A helical glutamate sat in the middle of the site, on a face crowded with acidic side chains, and two loops of the starting nanobody converged on it. The target was a putative DNA-binding protein of the MmcQ/YjbR family from Actinomadura. None of these binders was made or tested; structures and binding effects alike were computed.

Target sequence: MKPETVAQHCLSLPDGTEDFPFGPQPAVYKTGGKIFALLAEDADPPRVSLKLPPDEVEALKAQYPATVLPGYHLNKRHWVTVLLEGDLDDEEILTLIDASHETVIQAIPKTRRPPSAR

Starting nanobody (VHH): QVQLQESGGGLVQPGGSLRLSCAASGDISRILTMGWYRQSPGKQRELVATIYIRIGKNHVYSVKGRFTISRENAKNAWYLQMNSLKPEDTGVYYCHARVRGSDDSWGQGTQVTVSS

Folding the sequences together gives this model.
């Protein structure tokens, strides 16, 4: 998967924003002031770190141990690092980005969340 | 909204097998994950198996090694195959879904009892 596709997808999600708080890399994507993705496009291979429920973190690492790694410099209970070149295809990686965004949204008090369909 | 309905629990002998079913209805296109949790008396719920819906694999993860999650897309149904059951597998088993833009959905639970 191309890093540009990851960046575009992160920005397409509700209230998605991009920032560079640590210099040129990684790019940091936020929703509601909370980080849901960190994109290291200069790494080899390029990779994205995502926030997920701890149970899903453990499940993904167990299923895809060559592609889904423990969160690099992040709380390893809640974060994984996903290699953009591995045994997950583009749609699968986009699904994990969506899941990370939802994880972060659910941690925001309901009164501050984007409206959900009823 | 997503509604989940479980079935297939019951009494089984040690070493036996059960197949639990979870039928999903409603706004199914928003489901991110389907999973099975269990709760033994006096303990917290624990994840048993999970599958990411758009990844589309029949077996994504099983915490217990003896349990397999699978899906049948045509029926919007997910299954937990439990083999080589032991008394410590006794508990209430819940179907669970993480749903985009909504709170998680839970089934009502189905009792599994492994006893001679």
């Amino acid at each position: 998967m191309k890093p540009e596709t990851v960046a575009q997808h992160c920005l397409s999600l509700p209230d998605g924003t991009e920032d560079f708080p640590f210099g040129p890399q990684p790019a940091v994507y936020k929703t509601g002031g909370k980080i849901f993705a960190l994109l290291a496009e200069d790494a080899d291979p390029p990779r994205v770190s995502l926030k997920l429920p701890p149970d899903e973190v453990e499940a993904l690492k167990a299923q895809y141990p060559a592609t889904v790694l423990p969160g690099y410099h992040l709380n390893k209970r809640h974060w994984v690092t996903v290699l953009l070149e591995g045994d997950l295809d583009d749609e699968e990686i986009l699904t994990l980005i969506d899941a990370s965004h939802e994880t972060v949204i659910q941690a925001i008090p309901k009164t501050r969340r984007p409206p959900s369909a009823r | 909204q997503v509604q989940l309905q479980e079935s297939g629990g019951g009494l089984v002998q040690p070493g036996g097998s059960l197949r639990l079913s979870c039928a999903a209805s409603g706004d199914i296109s928003r489901i991110l994950t389907m999973g099975w949790y269990r709760q033994s008396p006096g303990k917290q719920r624990e994840l048993v198996a999970t599958i990411y819906i758009r990844i589309g694999k029949n077996h994504v993860y099983s915490v217990k090694g003896r349990f397999t999650i699978s899906r049948e897309n045509a029926k919007n149904a997910w299954y937990l195959q439990m083999n080589s059951l032991k008394p410590e597998d006794t508990g209430v088993y819940y179907c669970h879904a993480r749903v985009r833009g909504s709170d998680d959905s839970w089934g009502q639970g189905t009792q599994v009892t492994v006893s001679s």

Numbering ran sequentially along each chain, not by an antibody scheme. That glutamate, target Glu56, accepted a hydrogen bond from binder Tyr52 in CDR2 and formed a salt bridge with Arg98 in CDR3. Each mutant of the binder was built on and compared with the reference, the best design so far, initially the starting nanobody.

The first mutant was Leu32→Val + Ile55→Arg + Gly101→Asp. Leu32 in CDR1 had rested against target Glu102, Ile55 against target Glu92, and the Gly101 backbone had hydrogen-bonded to Glu102. The way I saw the prediction, this was a large loss for binding. No reliable pose emerged. An aspartate beside a glutamate may have been repelled, but the three mutations could not be separated.

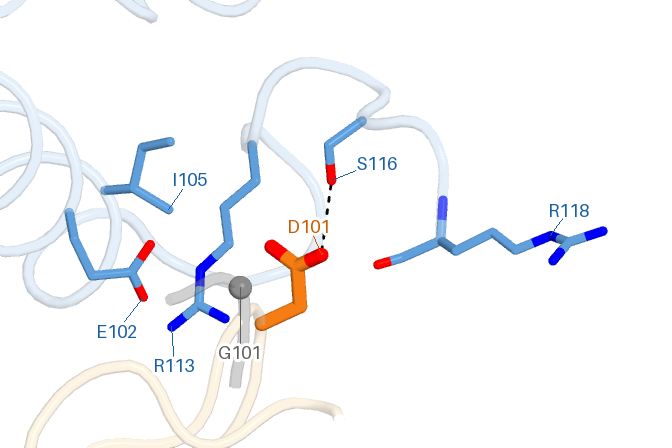
Gly101→Asp, old side chain gray and new one orange, with target Glu102, Ile105 and Arg113 in blue. Here and below, any dashes link polar atoms that lie close in one sampled model; the discussion ignores those that don't recur across predictions.

Tyr52→Gly + Arg98→Lys + Val99→Ser altered both main partners of target Glu56. Tyr52 had also touched target Leu96, and Arg98 target Pro53, Ala99 and Thr103, while Val99 only grazed the surface. The takeaway was that predicted binding deteriorated sharply. The binder could not be placed with confidence, plausibly because glycine left a hole and lysine could not reproduce arginine's fan of hydrogen bonds.

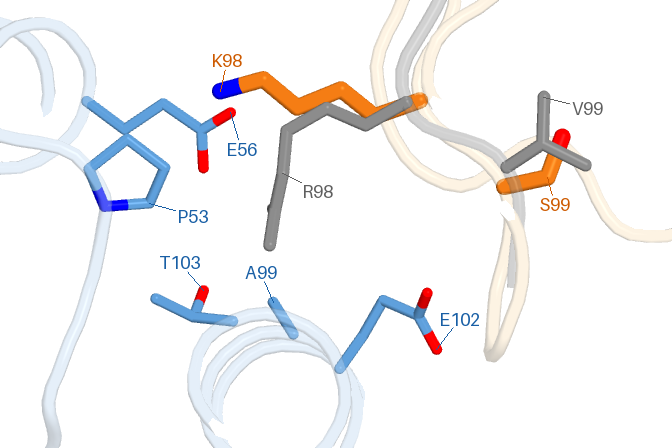
Arg98→Lys + Val99→Ser laid onto the earlier pose, with target Pro53, Glu56, Ala99 and Thr103.

In Ile53→Ser + Gly56→Arg + Arg100→Phe, only Arg100 had held a steady contact, a salt bridge with target Asp98. As a variant of the reference, this was a stronger predicted binder, and it was carried forward. Phe100 lay against target Leu13, Pro14, Asp98 and His101, while Arg56 paired with target Glu92 and hydrogen-bonded to the Asp87 backbone. The pose shifted, giving up framework contacts with target Ala59 and Gln63 but extending the packing of binder Leu32 and Ile55. A ring on a partly nonpolar patch and a cation among acids could both have helped.

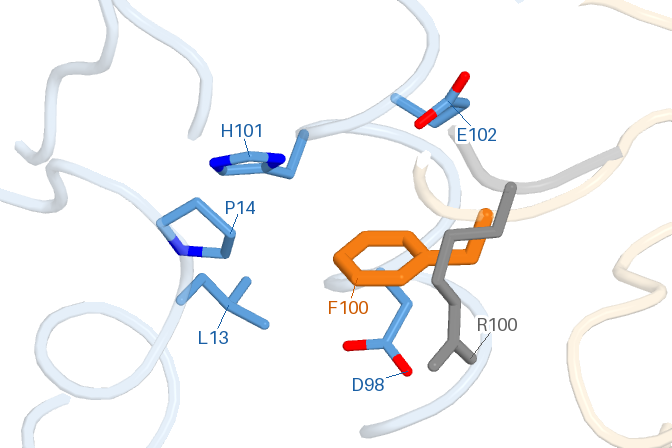
Arg100→Phe with target Leu13, Pro14, Asp98 and His101.

Next came Leu32→Ser + Gly101→Ser. Leu32 by then covered target Asp98, Ala99 and Glu102, and Gly101 still made its backbone bond to Glu102. Per the model, the pair probably lowered affinity greatly. There was no dependable pose to inspect. Serine may have been too small to replace leucine, or CDR3 may have needed glycine's flexibility.

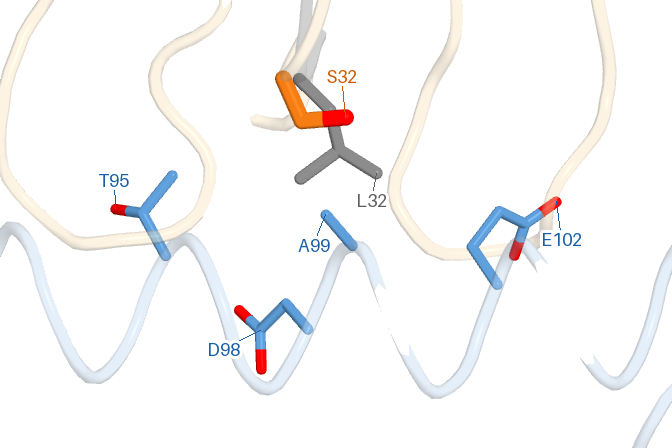
Leu32→Ser overlaid on the earlier pose, with target Thr95, Asp98, Ala99 and Glu102.

Thr33→Val + Lys57→Thr replaced a threonine that brushed target Glu56 and a lysine that lay on target Tyr64 and bonded to it through the backbone. In the model, this looked like a better binder than the reference, and it took that role. Val33 packed against Glu56, Thr57 hydrogen-bonded to Tyr64, and binder Arg56 settled onto target Glu92. A closer fit was the likely reason, from either mutation or both.

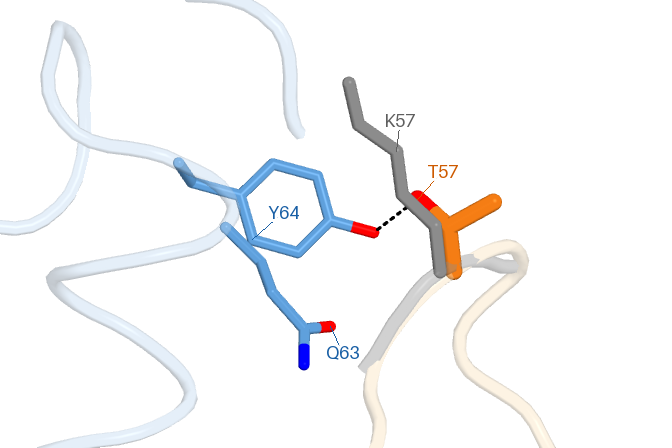
Lys57→Thr with target Gln63 and Tyr64.

Before Leu32→Glu + Asn58→Asp + Val99→Lys, Leu32 had covered target Asp98, Ala99 and Glu102, Asn58 had no regular partner, and Val99 skimmed Glu102. If I had to sum up the prediction, it would be much worse. Glu32 hardly reached the target, Asp58 and Lys99 made no lasting contact, and binder Arg98 lost target Pro53, Ala99 and Thr103. A carboxylate placed between two target acids seemed the likeliest cause.

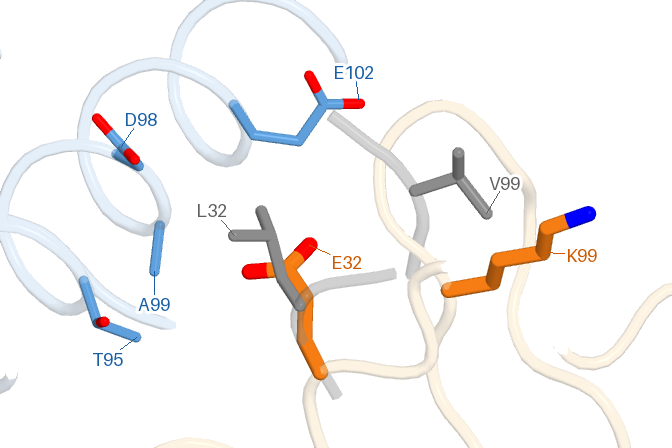
Leu32→Glu + Val99→Lys with target Asp98, Ala99 and Glu102.

Arg54→Leu + Ile55→Arg moved a positive charge one step along CDR2. Arg54 had leaned on target Glu91 and Thr95, and Ile55 on target Tyr64, Glu92 and Leu96. As I read it, this was a loss for predicted binding. Both new residues made only glancing contact, and binder Arg56 lost hydrogen bonds to target Asp87 and Glu92. Apparently a charge merely near acids could not make up for lost packing.

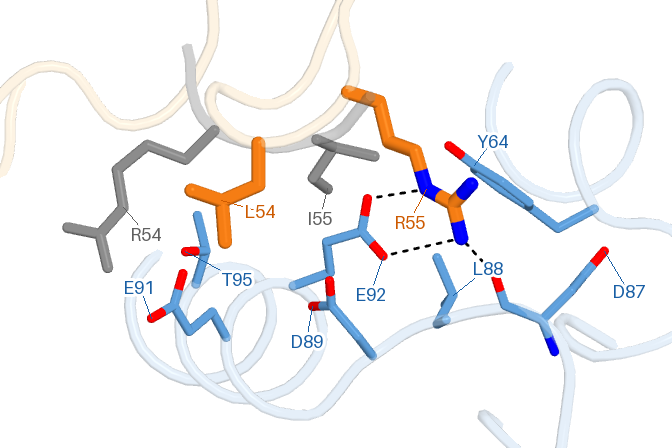
Arg54→Leu + Ile55→Arg with target Tyr64, Asp89, Glu91 and Glu92.

Leu32→Thr + Phe100→Ile + Ser102→Thr changed the leucine over target Ala99, the ring on target Leu13 and Pro14, and a serine whose backbone bonded to target Gln106. The computed takeaway was that binding deteriorated severely. Thr102 kept that bond, but Thr32 lost steady contact, Ile100 packed only against target Glu102, and binder Asp103 parted from target Lys110. The smaller, β-branched side chains at 32 and 100 probably could not span the same surfaces.

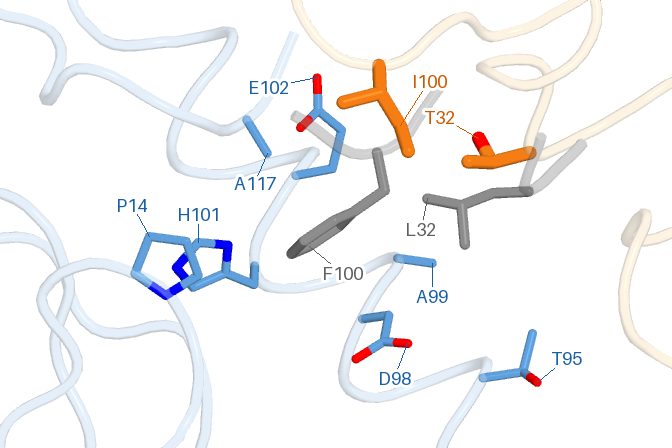
Leu32→Thr + Phe100→Ile with target Pro14, Asp98, Ala99, His101 and Glu102.

Tyr52→Arg + Arg56→Phe + Phe100→Asn replaced three well-connected residues. On the target, Tyr52 had engaged Glu56, Leu60 and Leu96, Arg56 had held Asp87 and Glu92, and Phe100 had covered the Leu13 patch. Against the reference, this was a far weaker predicted binder. It had no trustworthy pose. I suspected mismatches both ways, with polar groups facing leucines and a ring facing acids.

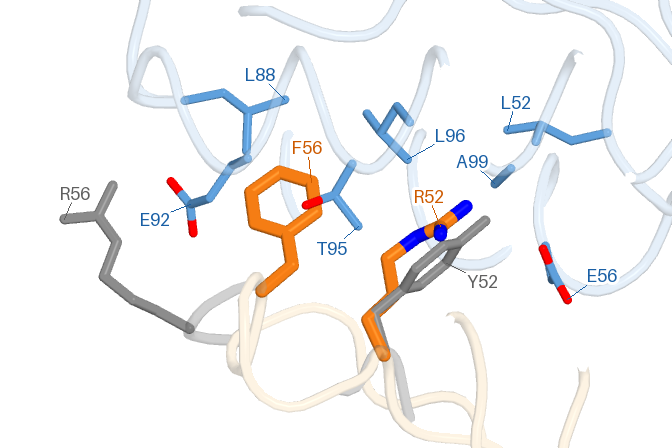
Tyr52→Arg + Arg56→Phe laid onto the earlier pose, with target Glu56, Glu92 and Leu96.

Val33→Asn changed only the residue packed against target Glu56. According to the model, it probably lowered affinity. Asn33 hydrogen-bonded to Glu56 and the framework gained contacts, but binder Ile55 came away from target Tyr64, Glu92 and Leu96. The new bond seemed not to repay that lost packing.

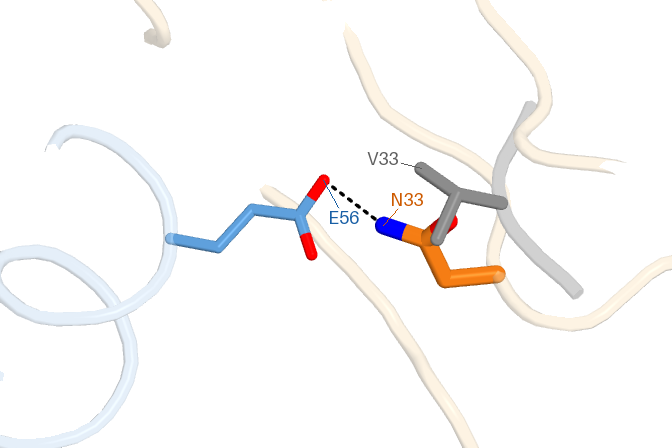
Val33→Asn with target Glu56.

Tyr52→Phe + Asp103→Val removed the hydroxyl bonded to target Glu56 and the carboxylate paired with target Lys110. The modelled mutant looked like a worse binder than the reference. Phe52 preserved the ring's packing, Val103 found no stable partner, and binder Phe100 slipped off target His101. Either missing polar contact could have been responsible.

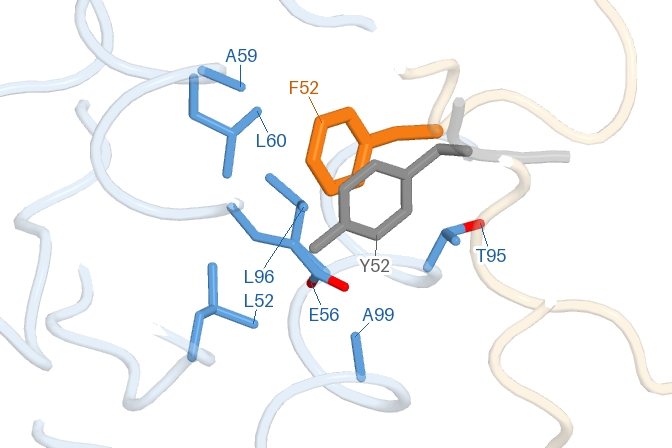
Tyr52→Phe with target Glu56, Leu60 and Leu96.

Tyr52→Arg + Phe100→Asn exchanged the ring on target Glu56, Leu60 and Leu96 and the ring on the Leu13 patch, leaving binder Arg56 in place. Summed up briefly, predicted binding was far worse. Again no credible pose was found. These two mutations sufficed without Arg56→Phe, presumably because one or both withdrew nonpolar packing.

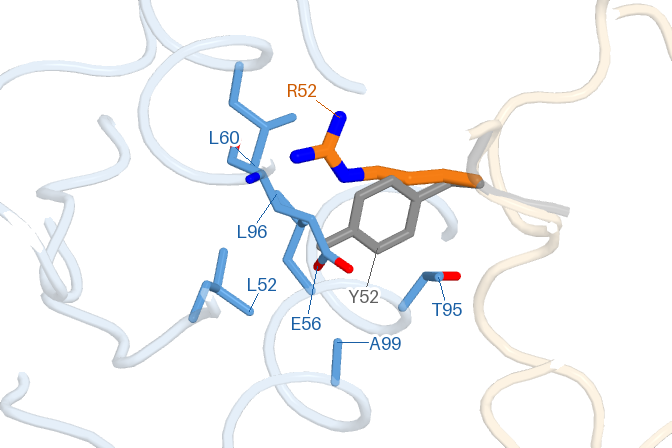
Tyr52→Arg overlaid on the earlier pose, with target Glu56, Leu60 and Leu96.

Arg56→Thr isolated the arginine that bridged to target Glu92 and bonded to the Asp87 backbone. The way I saw it, this was a predicted loss for binding. Thr56 made no persistent contact, and binder Leu32 and Ile55 each shed some packing. The long cationic side chain had likely tethered CDR2 to this acidic corner.

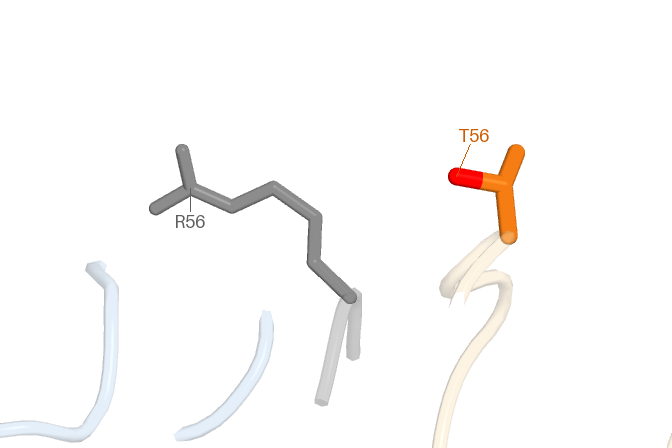
Arg56→Thr, with the old binder laid onto the new pose and no target residue near enough to draw.

Tyr52→Leu replaced the tyrosine that hydrogen-bonded to target Glu56 and lay against target Leu60 and Leu96. Here the takeaway was that predicted binding improved, and the mutant became the reference. The new leucine packed against target Glu92 and Leu96, and the binder's Thr50 backbone bonded to target Gln63, although Ile55 lost packing and Arg56 lost its backbone bond. Position 52 apparently needed hydrophobic bulk more than a ring or hydroxyl.

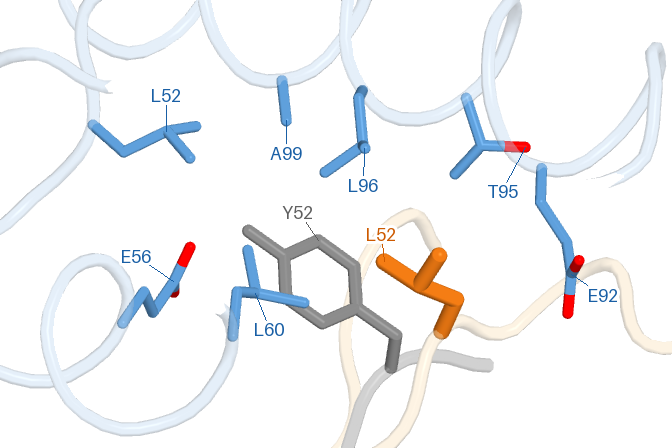
Binder Tyr52→Leu with target Glu56, Leu60, Glu92 and Leu96.

Val33→Asn was repeated on this background, where Val33 still rested on target Glu56. As a variant of the reference, it was predicted to be about equally effective, and it was not kept. Asn33 again bonded to Glu56, and binder Asp104 gained a hydrogen bond to target Gln106. Perhaps the earlier penalty vanished because Ile55 had little packing left to lose.

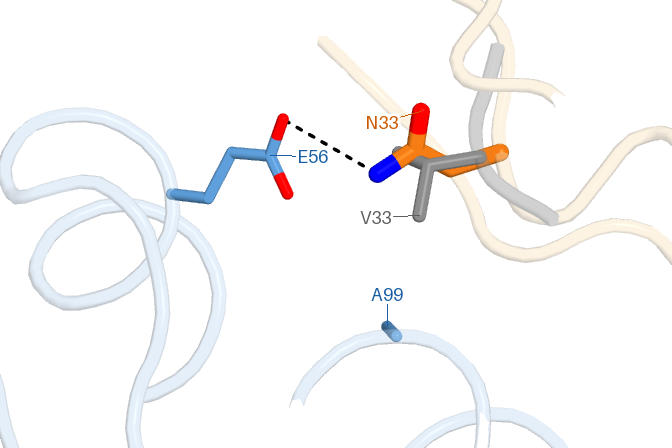
Val33→Asn with target Glu56 and Ala99.

Val33→Asn + Val99→Phe changed the valine on target Glu56 together with the one grazing target Glu102. Per the model, affinity probably fell steeply. Asn33 made its usual bond, and Phe99 scarcely met Glu102. Since Val33→Asn alone had been neutral, adding phenylalanine was implicated, though the contacts did not explain why.

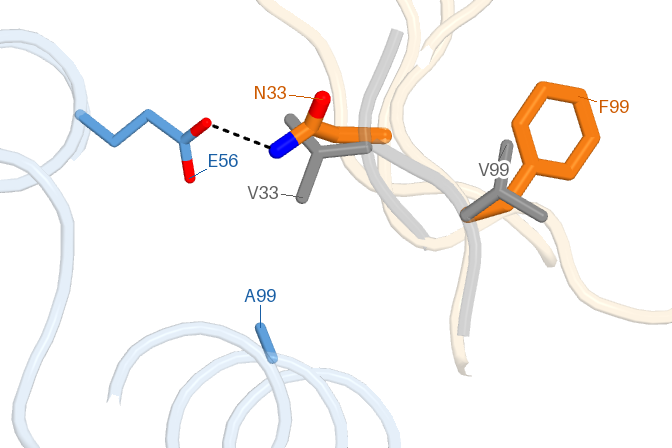
Val33→Asn + Val99→Phe with target Glu56 and Ala99.

In Val33→Asn + Ile55→Ser + Asn58→Asp, Val33 had lain on target Glu56, Ile55 only brushed target Glu92, and Asn58 had no steady partner. The computed mutant looked like a better binder than the reference, and all three mutations were kept. Asn33 hydrogen-bonded to Glu56 and Ser55 to Glu92, while Asp58 stayed unengaged. Binder Arg56 regained its backbone bond to Glu92, and Val60 met target Gln63. Trading an underused hydrophobe for a hydrogen-bond donor may have helped, but Ile55→Ser was never tried alone.

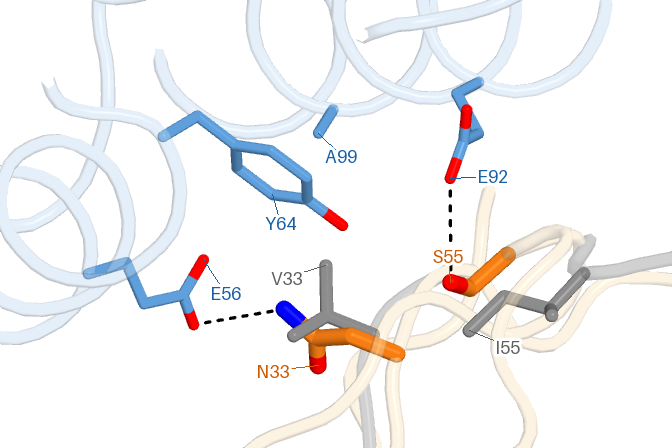
Val33→Asn + Ile55→Ser with target Glu56, Tyr64 and Glu92.

Leu52→Lys + Phe100→Tyr altered the leucine on target Glu92 and Leu96 and the ring on target Leu13, Pro14, Asp98 and His101. In two words, the prediction was much worse. No convincing pose remained. Lysine may have been costly to bury against Leu96, in line with the mutants carrying arginine at 52, though the tyrosine could have contributed.

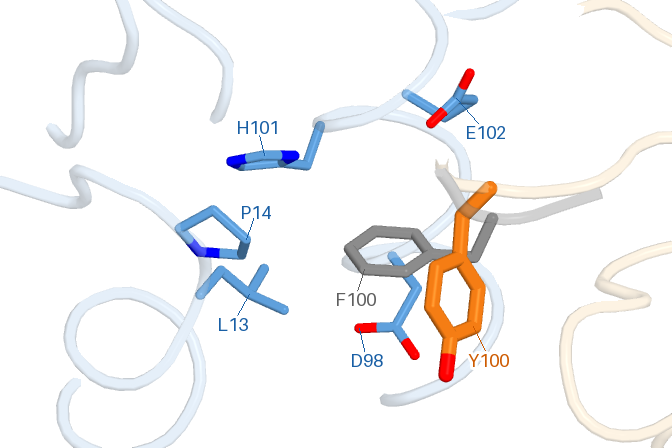
Phe100→Tyr laid onto the earlier pose, with target Leu13, Pro14, Asp98 and His101.

Ser53→Arg + Arg54→Pro + Phe100→Tyr replaced a serine just touching target Thr95, an arginine salt-bridged to target Glu91, and the same ring. To my eye, this was a loss for predicted binding. Tyr100 hydrogen-bonded to target His101 but left Leu13 and Pro14. Pro54 lay against Glu91 and Thr95 with no charge to offer, Arg53 found no partner, and binder Ser55 and Arg56 each lost a hydrogen bond to target Glu92. The hydroxyl may have drawn the ring off its patch, and proline may have distorted CDR2.

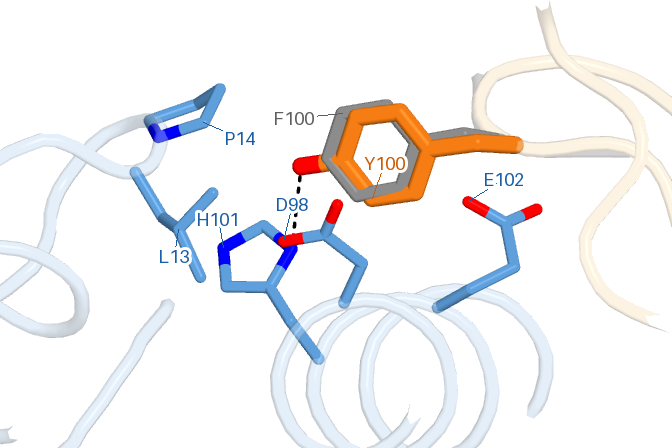
Phe100→Tyr with target Leu13, Pro14, Asp98, His101 and Glu102.

The best design overall carried Thr33→Asn + Tyr52→Leu + Ile53→Ser + Ile55→Ser + Gly56→Arg + Lys57→Thr + Asn58→Asp + Arg100→Phe. It was predicted to bind far better than the starting nanobody, with a confidently modelled interface.

Final sequence: QVQLQESGGGLVQPGGSLRLSCAASGDISRILNMGWYRQSPGKQRELVATILSRSRTDHVYSVKGRFTISRENAKNAWYLQMNSLKPEDTGVYYCHARVFGSDDSWGQGTQVTVSS

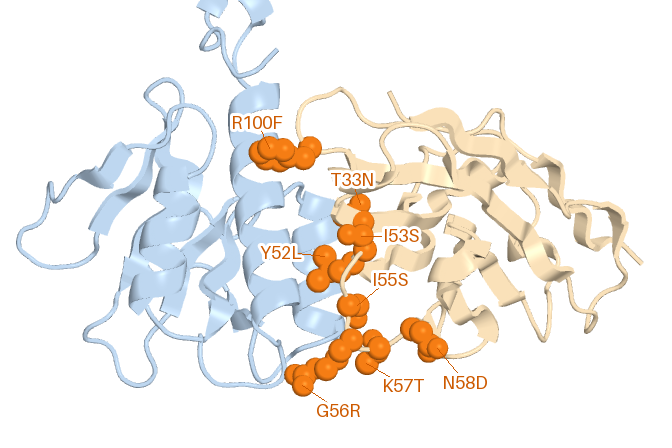
The final complex, target pale blue and binder pale orange, with side chains that differ from the start as orange spheres.

The predictions favored a binder that covered this acidic face's nonpolar patches and offered cations or hydrogen-bond donors to the carboxylates around them. The hydrophobic anchors were Leu32 over target Ala99, Leu52 on target Leu96, and Phe100 on target Leu13 and Pro14. Arg56 reached target Asp87 and Glu92, Arg98 paired with target Glu56, and Arg54 with target Glu91. Small donors at 33 and 55 fitted the final design, though the effect of Asn33 depended on its background, and the backbones of Gly101 and Ser102 held target Glu102 and Gln106. Single mutations directly supported Leu52 and Arg56; the other preferences rested largely on combined changes.

The predictions disfavored mutants with smaller or polar residues at binder position 32, glycine or a positive charge at 52, or replacements for Arg54, Arg56, Arg98, Phe100 or Gly101. They also argued against a bulky ring at binder position 99, even though that residue hardly met the target.